# Reading the interface of a minibinder and an HSP90-like ATPase domain

The target is a histidine kinase/HSP90-like ATPase domain-containing protein from Coriobacteriia, possibly a single domain of it. Its binding site spans helices bearing both hydrophobic and charged side chains, neighboring strands and an acidic loop.

Target sequence: MDQKVVTLTVPADGSFARAVRMTAANLAVLAGMNVDELEDVRMAAEEGFVYACSTQSEDVAIVFTLTDSSMEMDFALGEDDPSDSGDCTESQPLELVELLLSAICDDFSLNDNGYTLHLLKVTGGAYAK

Starting minibinder, 92 residues in three helices: SMAGPSRLERIRLVKSQKADPKRPLLASLLKEAAQLIKAMKRAESNIDDVKADMDPGSEEAKRRLAENADIYDRNAKKAAKVEAQIEEQRAQ

Predicted complex (target, then binder):
Amino acid sequence: MDQKVVTLTVPADGSFARAVRMTAANLAVLAGMNVDELEDVRMAAEEGFVYACSTQSEDVAIVFTLTDSSMEMDFALGEDDPSDSGDCTESQPLELVELLLSAICDDFSLNDNGYTLHLLKVTGGAYAK
Amino acid sequence: SMAGPSRLERIRLVKSQKADPKRPLLASLLKEAAQLIKAMKRAESNIDDVKADMDPGSEEAKRRLAENADIYDRNAKKAAKVEAQIEEQRAQ
């Protein structure tokens, strides 16, 4: 299977979230995604980036892996866990990141002993809808 | 702080509960919440894009802002009800 790999490294700063999601959206077009799938990728990329920012203070390295029918996004994570810092004093009533990612991605996992957030989006065939 | 589970631990819990065959009502509520949150986040992203990319005085910008604000509000109201039901189910 032919794969194309794009690497993006940006500061761990929320002001770069728009650049990240726009890059993901442009790459989703190359993977043949329709409008709804592209919007899902934009949301997934932003959510993954914001989470990765919360785990570190320097740069976030993002690896996009594209095929004709899918896009994977791998966010390098740092050592920090913001939920352990005490600002999550009560559980959020909903685990919003998991709920969102589970609704918009075909797969979502934490790889490399917790140091990589992996997201997968597969195109379902644009003509069928 | 070690007072509560990490963000990823909470995420994993939701994923397991959405798939739990022993608690089908909770699983169904979590799936509904996920779709409502998706709609809200899409609306938020659309609003942000309009503000970043368009003239705020244009009629198209005004239309998109109003449409997405309505989508967000309707889904937020429903999400609050679903959230209350989820918390009730988790307490059992």
């Amino acid at each position: 299977m032919d794969q194309k790999v794009v690497t993006l490294t940006v500061p761990a700063d929320g002001s770069f979230a728009r650049a990240v999601r726009m890059t993901a959206a442009n790459l989703a077009v190359l993977a043949g995604m329709n409008v709804d799938e592209l919007e899902d990728v934009r949301m997934a990329a932003e959510e993954g980036f914001v989470y990765a920012c919360s785990t570190q203070s320097e740069d976030v390295a993002i690896v996009f892996t594209l095929t004709d029918s899918s896009m994977e996004m791998d966010f390098a994570l740092g050592e920090d866990d913001p939920s352990d810092s005490g600002d999550c004093t009560e559980s959020q009533p909903l685990e919003l990141v998991e709920l969102l990612l589970s609704a918009i991605c075909d797969d979502f996992s934490l790889n490399d002993n917790g140091y990589t957030l992996h997201l997968l989006k597969v195109t379902g065939g644009a003509y069928a809808k | 702080s070690m007072a509560g589970p990490s963000r990823l631990e909470r995420i994993r819990l939701v994923k397991s509960q959405k798939a739990d065959p022993k608690r089908p009502l909770l699983a169904s509520l979590l799936k509904e919440a996920a779709q409502l949150i998706k709609a809200m986040k899409r609306a938020e992203s659309n609003i942000d894009d309009v503000k970043a990319d368009m003239d705020p005085g244009s009629e198209e910008a005004k239309r998109r802002l109003a449409e997405n604000a309505d989508i967000y509000d309707r889904n937020a109201k429903k999400a609050a009800k679903v959230e209350a039901q989820i918390e009730e189910q988790r307490a059992q």

Every structure and binding outcome here is computed, not measured. Each mutant alters the best binder so far, the incumbent, and is compared with it.

## 1. Lys18→Met

Binder Lys18, in helix 1, hydrogen-bonds to target Ser102. Would Lys18→Met be considered an affinity-maturing change?

Prediction: Yes, strongly, and this mutant becomes the incumbent. Methionine packs against target Leu99 and Ser102, suggesting that this spot suits a nonpolar chain better than a charge.

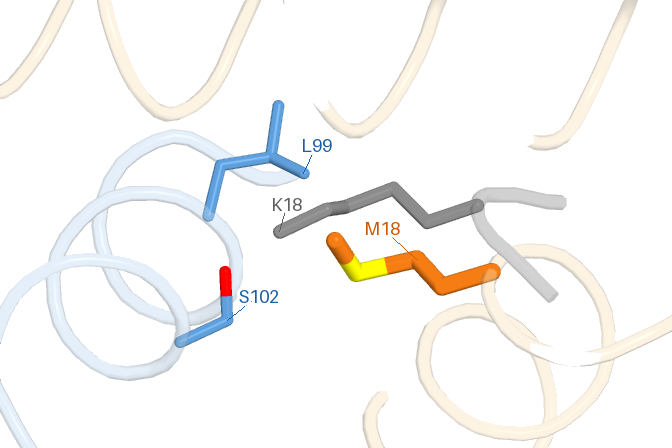
Lys18→Met, with the old side chain gray, the new one orange, and target Leu99 and Ser102 blue. Here and below, any dashes link polar atoms that lie close in one sampled model; some don't hold up in repeat predictions, and the text doesn't count them.

## 2. Glu83→Met

Binder Glu83, in helix 3, rests on target Pro93. True or false: Glu83→Met would favor binding?

Prediction: False; it would disfavor binding. Methionine leaves Pro93 and only grazes target Glu95 and Leu99. It may add hydrophobic surface without finding anywhere to bury it.

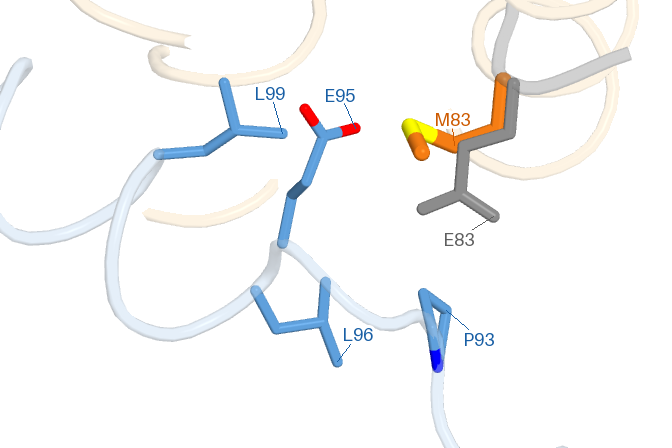
Glu83→Met near target Pro93, Glu95, Leu96 and Leu99.

## 3. Ile37→Leu

Binder Ile37, in helix 2, sits against target Leu96, Leu99 and Leu100. Does Ile37→Leu reduce affinity?

Prediction: No, affinity seems to increase, and the change is kept. Leucine meets the same partners, while binder Lys41 gains packing with target Met43 and a salt bridge to Glu46. Moving the branch point outward probably improves the fit.

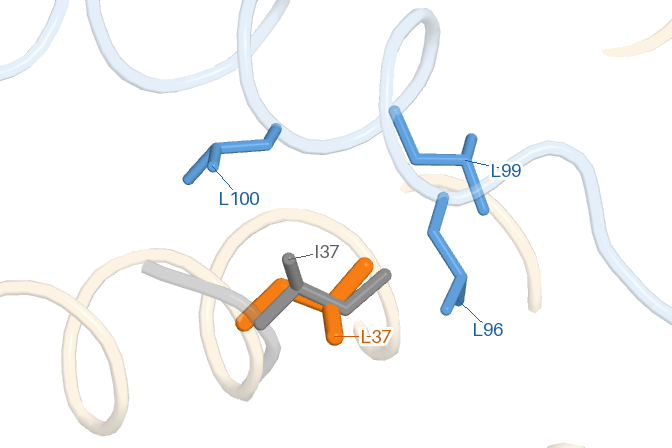
Ile37→Leu with target Leu96, Leu99 and Leu100.

## 4. Ser1→Tyr, Leu30→Ser, Ile86→Met

The binder's terminal Ser1 hydrogen-bonds to target Glu79, its Leu30 in helix 2 touches target Leu99, and its Ile86 in helix 3 has no steady partner. Would these changes mature affinity?

Prediction: No, they erode it sharply. The new residues merely brush the target. Trading hydrophobic Leu30 for a small polar residue is a plausible cause, though not tested alone.

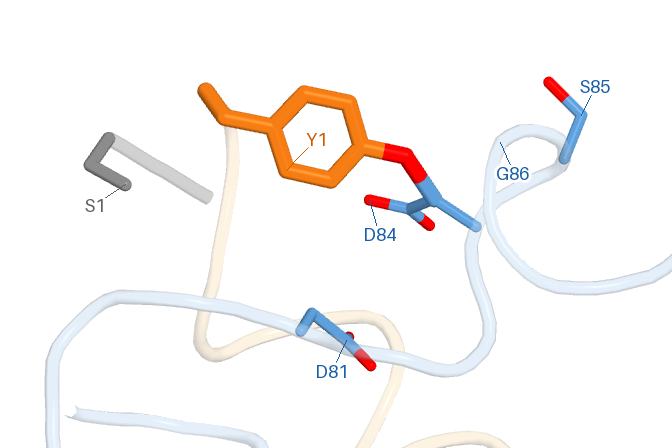
Ser1→Tyr near target Asp81, Asp84, Ser85 and Gly86, with the old binder laid onto the new pose.

## 5. Ser45→Leu

Binder Ser45, in helix 2, makes no lasting target contact. True or false: Ser45→Leu would favor binding?

Prediction: False; binding would be essentially unaffected, so serine stays. Leucine reaches target Arg21, Met43 and Glu46, but helix 1 loses contacts with target Thr55, Glu79 and Tyr115, perhaps offsetting the gain.

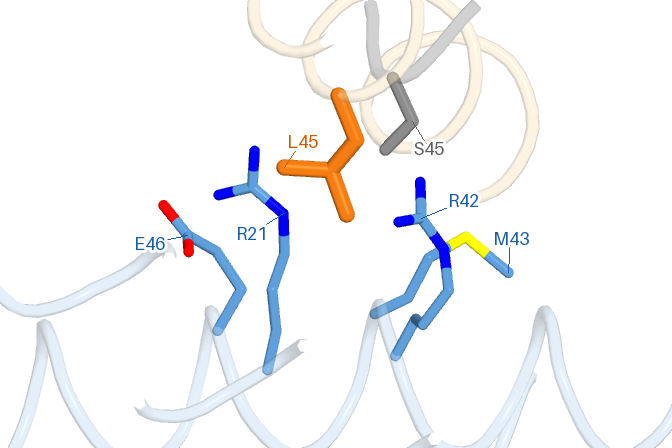
Ser45→Leu with target Arg21, Arg42, Met43 and Glu46.

## 6. Leu8→Phe, Arg10→Lys, Lys15→Arg

In binder helix 1, Leu8 touches target Leu110, Arg10 bonds to target Asp81 and Ser83, and Lys15 engages target Asp107 and Phe108. Do these changes reduce affinity?

Prediction: Yes, affinity seems to decrease greatly. Those partners all remain, but binder Arg7 stops packing against target Tyr51 and Thr55. Even conservative changes may unsettle a neighbor, though none can be singled out.

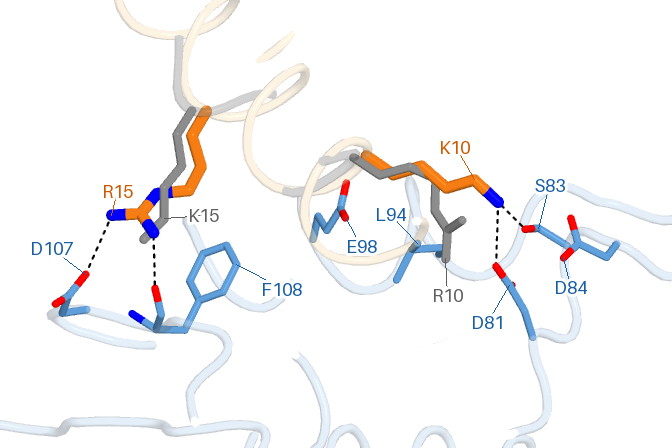
Arg10→Lys and Lys15→Arg with target residues including Asp81, Ser83, Asp107 and Phe108.

## 7. Lys38→Trp

Binder Lys38, in helix 2, forms a salt bridge with target Asp40 and lies against Met43, Ala103 and Ile104. Would Lys38→Trp count as affinity-maturing?

Prediction: No, it erodes affinity severely. Tryptophan touches target Asp40, Met43 and Ile104 but loses the salt bridge and Ala103. The site apparently prefers a slender chain with a positive tip.

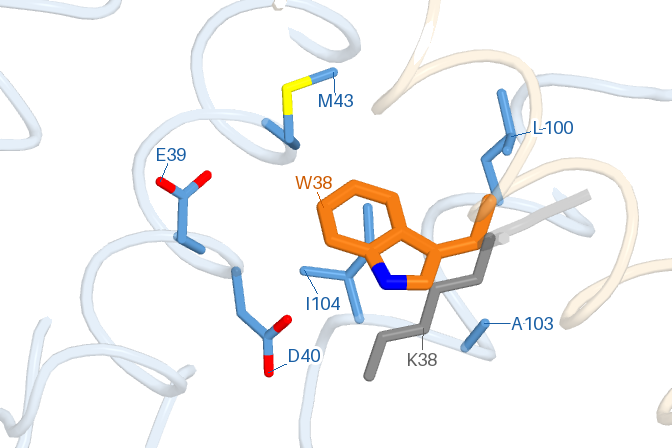
Lys38→Trp with target residues including Asp40, Met43, Ala103 and Ile104.

## 8. Gly4→His, Ser6→Arg, Ala34→Leu

In binder helix 1, Gly4 makes a backbone hydrogen bond to target Tyr115 and Ser6 skims target Asp81; in helix 2, Ala34 touches target Leu99. True or false: these changes would favor binding?

Prediction: False; they would strongly disfavor it. Histidine bonds to the target backbone at Glu79 and Asn113, arginine pairs with target Asp81 and Asp84, and leucine adds target Leu100. Yet binder Arg7 loses target Tyr51, so the combined bulk may displace more useful contacts.

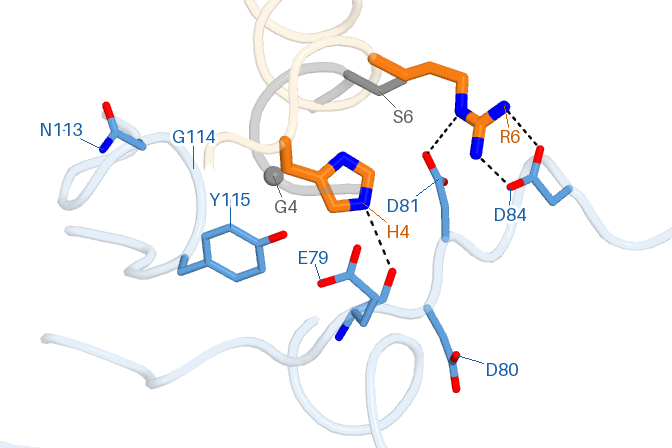
Gly4→His and Ser6→Arg near target Glu79, Asp81, Asp84, Asn113 and Tyr115.

## 9. Ala3→Met, Pro5→Gln, Lys15→Tyr

In binder helix 1, Ala3 touches target Glu79, Pro5 grazes target Asn113 and Tyr115, and Lys15 pairs with target Asp107. Do these changes reduce affinity?

Prediction: Yes, affinity seems to decrease. Methionine moves to target Asp81 and glutamine stays peripheral. Tyrosine holds target Phe108 but offers Asp107 only a hydrogen bond. The lost charge pairing may contribute, though it is not isolated.

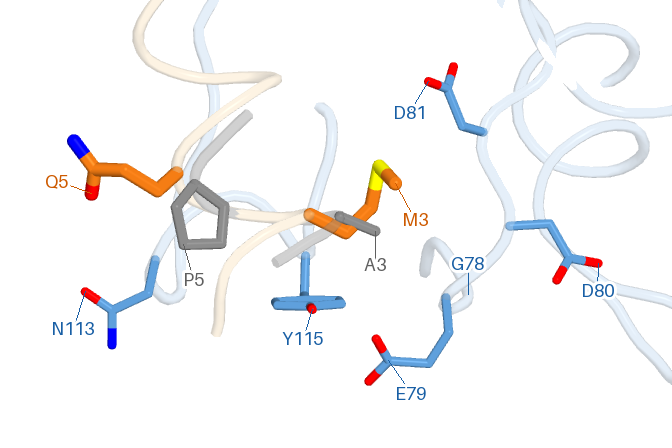
Ala3→Met and Pro5→Gln near target Glu79, Asp81, Asn113 and Tyr115.

## 10. Arg7→Val

Binder Arg7, in helix 1, lies against target Tyr51, Thr55 and Leu77, hydrogen-bonding to Tyr51 and the backbones of Gly78, Asp80 and Gly114. Would Arg7→Val mature affinity?

Prediction: No, it erodes affinity greatly. Valine touches target Tyr51 and Leu110, but the hydrogen bonds vanish. Arginine's reach and its ability to donate to backbone carbonyls probably anchor this end.

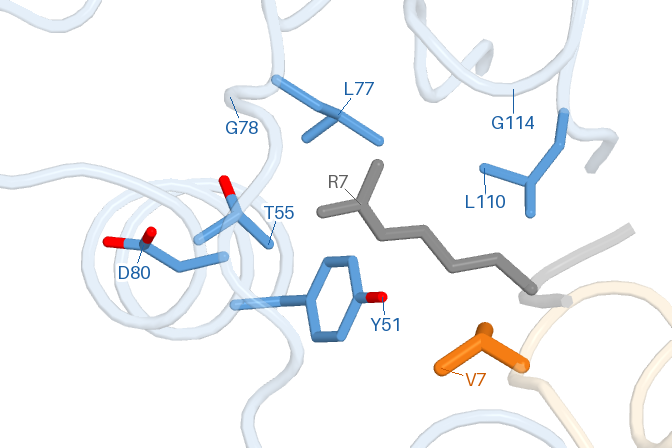
Arg7→Val with target residues including Tyr51, Gly78, Asp80 and Gly114.

## 11. Arg42→Leu

Binder Arg42, in helix 2, pairs with target Asp40 and leans on Met43. True or false: Arg42→Leu would favor binding?

Prediction: False; it would disfavor binding. Leucine contacts only target Glu39, and binder Lys41 and Asp49 lose salt bridges to target Glu46 and Arg21, respectively. This acidic patch likely wants a positive partner.

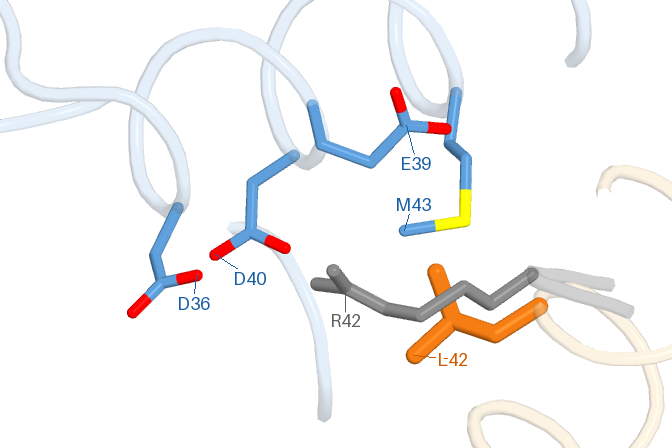
Binder Arg42→Leu near target Asp36, Glu39, Asp40 and Met43.

## 12. Val14→Leu, Ser45→Leu, Glu83→Leu

Across the binder's three helices, Val14 touches target Glu98, Ser45 lacks a steady partner, and Glu83 now just grazes target Leu96. Do these changes reduce affinity?

Prediction: No, affinity seems to increase, and this mutant becomes the incumbent. Binder Leu14 adds target Leu99, Leu45 covers target Arg21, Arg42, Met43 and Glu46, and Leu83 settles on target Leu96. Broader hydrophobic burial probably helps. Since Ser45→Leu alone is neutral, the gain may come from the other changes or the combination.

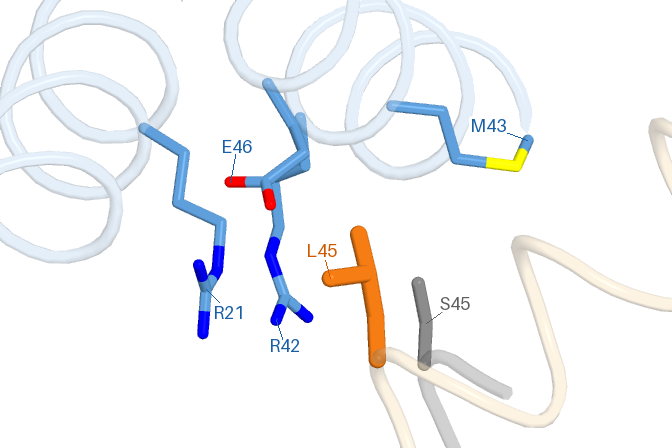
Ser45→Leu in this mutant, with target Arg21, Arg42, Met43 and Glu46.

## 13. Arg7→Leu, Ala34→Leu, Asp49→Glu

Binder Arg7 bonds to the target's loop backbone; in helix 2, Ala34 touches target Leu99 and Asp49 pairs with target Arg18 and Arg42. Would these changes be affinity-maturing?

Prediction: No, they erode affinity sharply, and the pose shifts. Binder Leu7 meets target Tyr51 and Glu98, Leu34 moves to target Leu100 and Ala103, and Glu49 retains only target Arg42. Losing Arg7 is a likely contributor, given mutant 10.

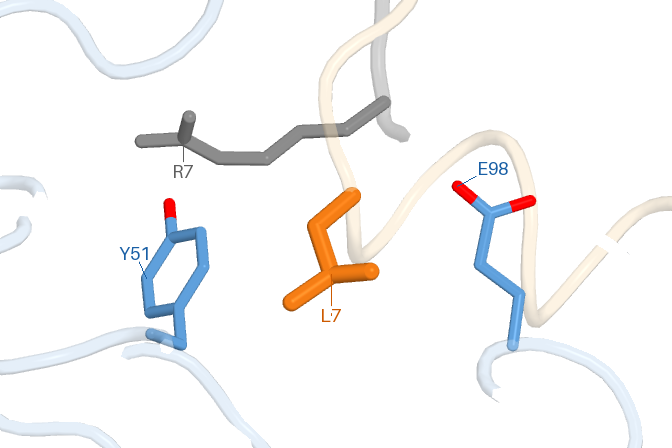
Arg7→Leu near target Tyr51 and Glu98, with the old binder laid onto the new pose.

## 14. Met2→Trp

Binder Met2, in the opening loop, brushes target Tyr115. True or false: Met2→Trp would favor binding?

Prediction: False; binding would be about the same, and methionine stays. Although binder Pro5 now rests on target Tyr115, tryptophan hardly reaches it, and is presumably too exposed to matter.

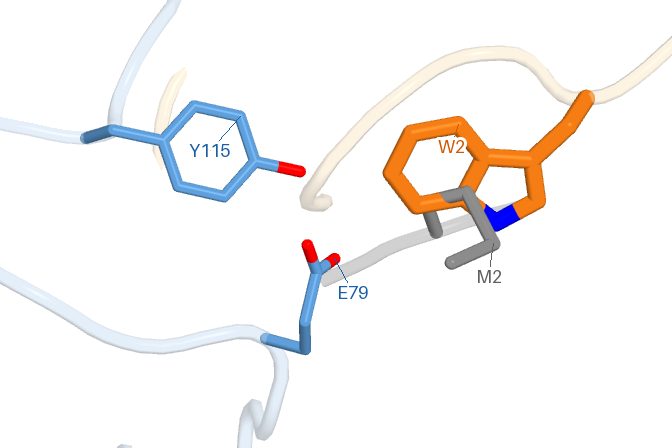
Met2→Trp near target Glu79 and Tyr115, with the old binder laid onto the new pose.

## 15. Gly4→Asn

Binder Gly4 now only skims target Asn113, Gly114 and Tyr115. Does Gly4→Asn reduce affinity?

Prediction: No, affinity seems steady, and the incumbent stands. Asparagine finds no lasting partner, and binder Arg10 loses its salt bridge to target Asp81, suggesting that this pairing is dispensable here.

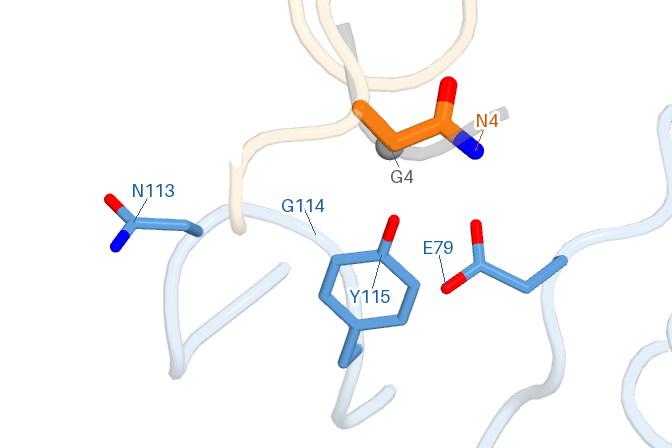
Gly4→Asn near target Glu79, Asn113, Gly114 and Tyr115.

## 16. Leu8→Asn, Lys15→Val, Arg90→His

Binder Leu8 rests on target Leu110, Asn113 and Gly114, Lys15 engages target Asp107 and Phe108, and Arg90, in helix 3, pairs with target Glu95. Would these changes mature affinity?

Prediction: No, they erode it severely. Asparagine keeps only target Leu110, valine and histidine disengage, and binder Arg7 loses target Leu77, Gly78 and Asp80. Lost packing and salt bridges probably add up, in unknown shares.

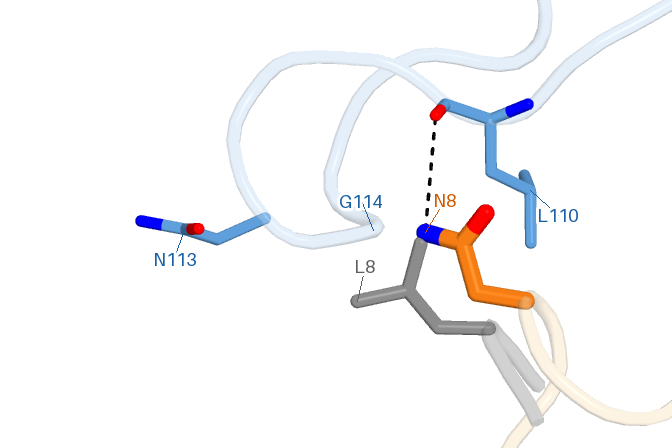
Leu8→Asn with target Leu110, Asn113 and Gly114.

## 17. Gln17→Glu

Binder Gln17, in helix 1, has no consistent target contact. True or false: Gln17→Glu would favor binding?

Prediction: False; binding would be essentially unaffected, and glutamine stays. Glutamate also makes no steady contact, so its charge is probably too distant to count.

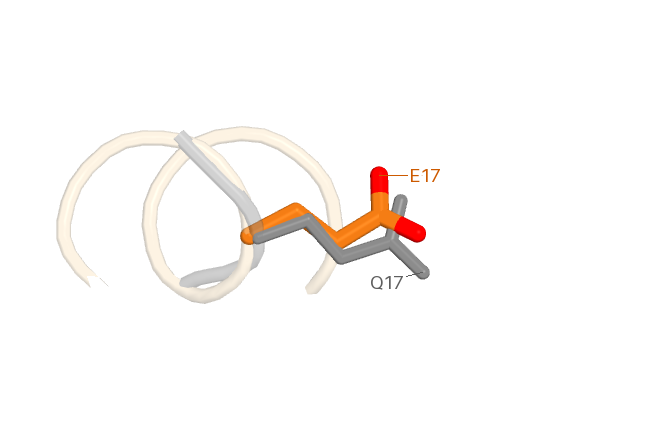
Gln17→Glu, with no target residue close enough to draw.

## What the target wants

Mutant 12 is the best overall and is predicted to bind far better than the start. It carries Val14→Leu, Lys18→Met, Ile37→Leu, Ser45→Leu and Glu83→Leu.

Final sequence: SMAGPSRLERIRLLKSQMADPKRPLLASLLKEAAQLLKAMKRAELNIDDVKADMDPGSEEAKRRLAENADIYDRNAKKAAKVLAQIEEQRAQ

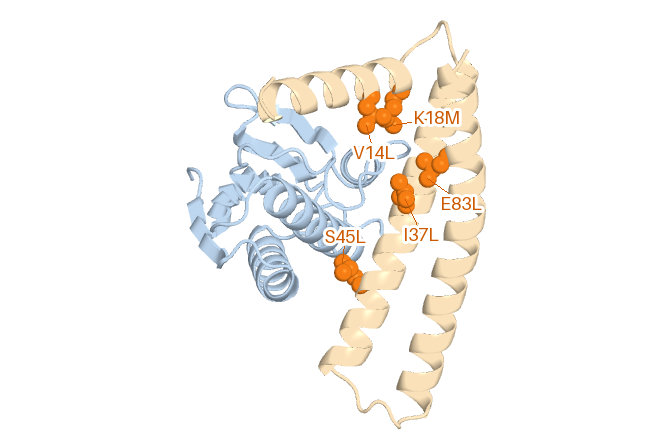
The final complex, with the target pale blue, the binder pale orange, and side chains that differ from the start as orange spheres.

The predictions favor a well-fitted hydrophobic center over target Leu96, Leu99 and Leu100. Binder Met18 and Leu37 each help as single changes, while Leu14, Leu45 and Leu83 are supported only as a group. Binder Leu30 and Ala34 also line the center, and replacing either fares poorly, though only combinations test this.

Around that center, the predictions favor long, positive binder side chains: Arg7 against the target's loop backbone, and Lys38 and Arg42 beside target Asp40 and Glu39. Less direct evidence supports binder Lys15 at target Asp107, Arg90 at target Glu95, and the acidic Asp49 facing target Arg18 and Arg42.

They argue against trading these charged anchors for hydrophobic residues, or making changes that disturb binder Arg7. Single changes at peripheral binder positions 2, 4 and 17 bring no predicted gain, and extra contacts alone do not ensure one.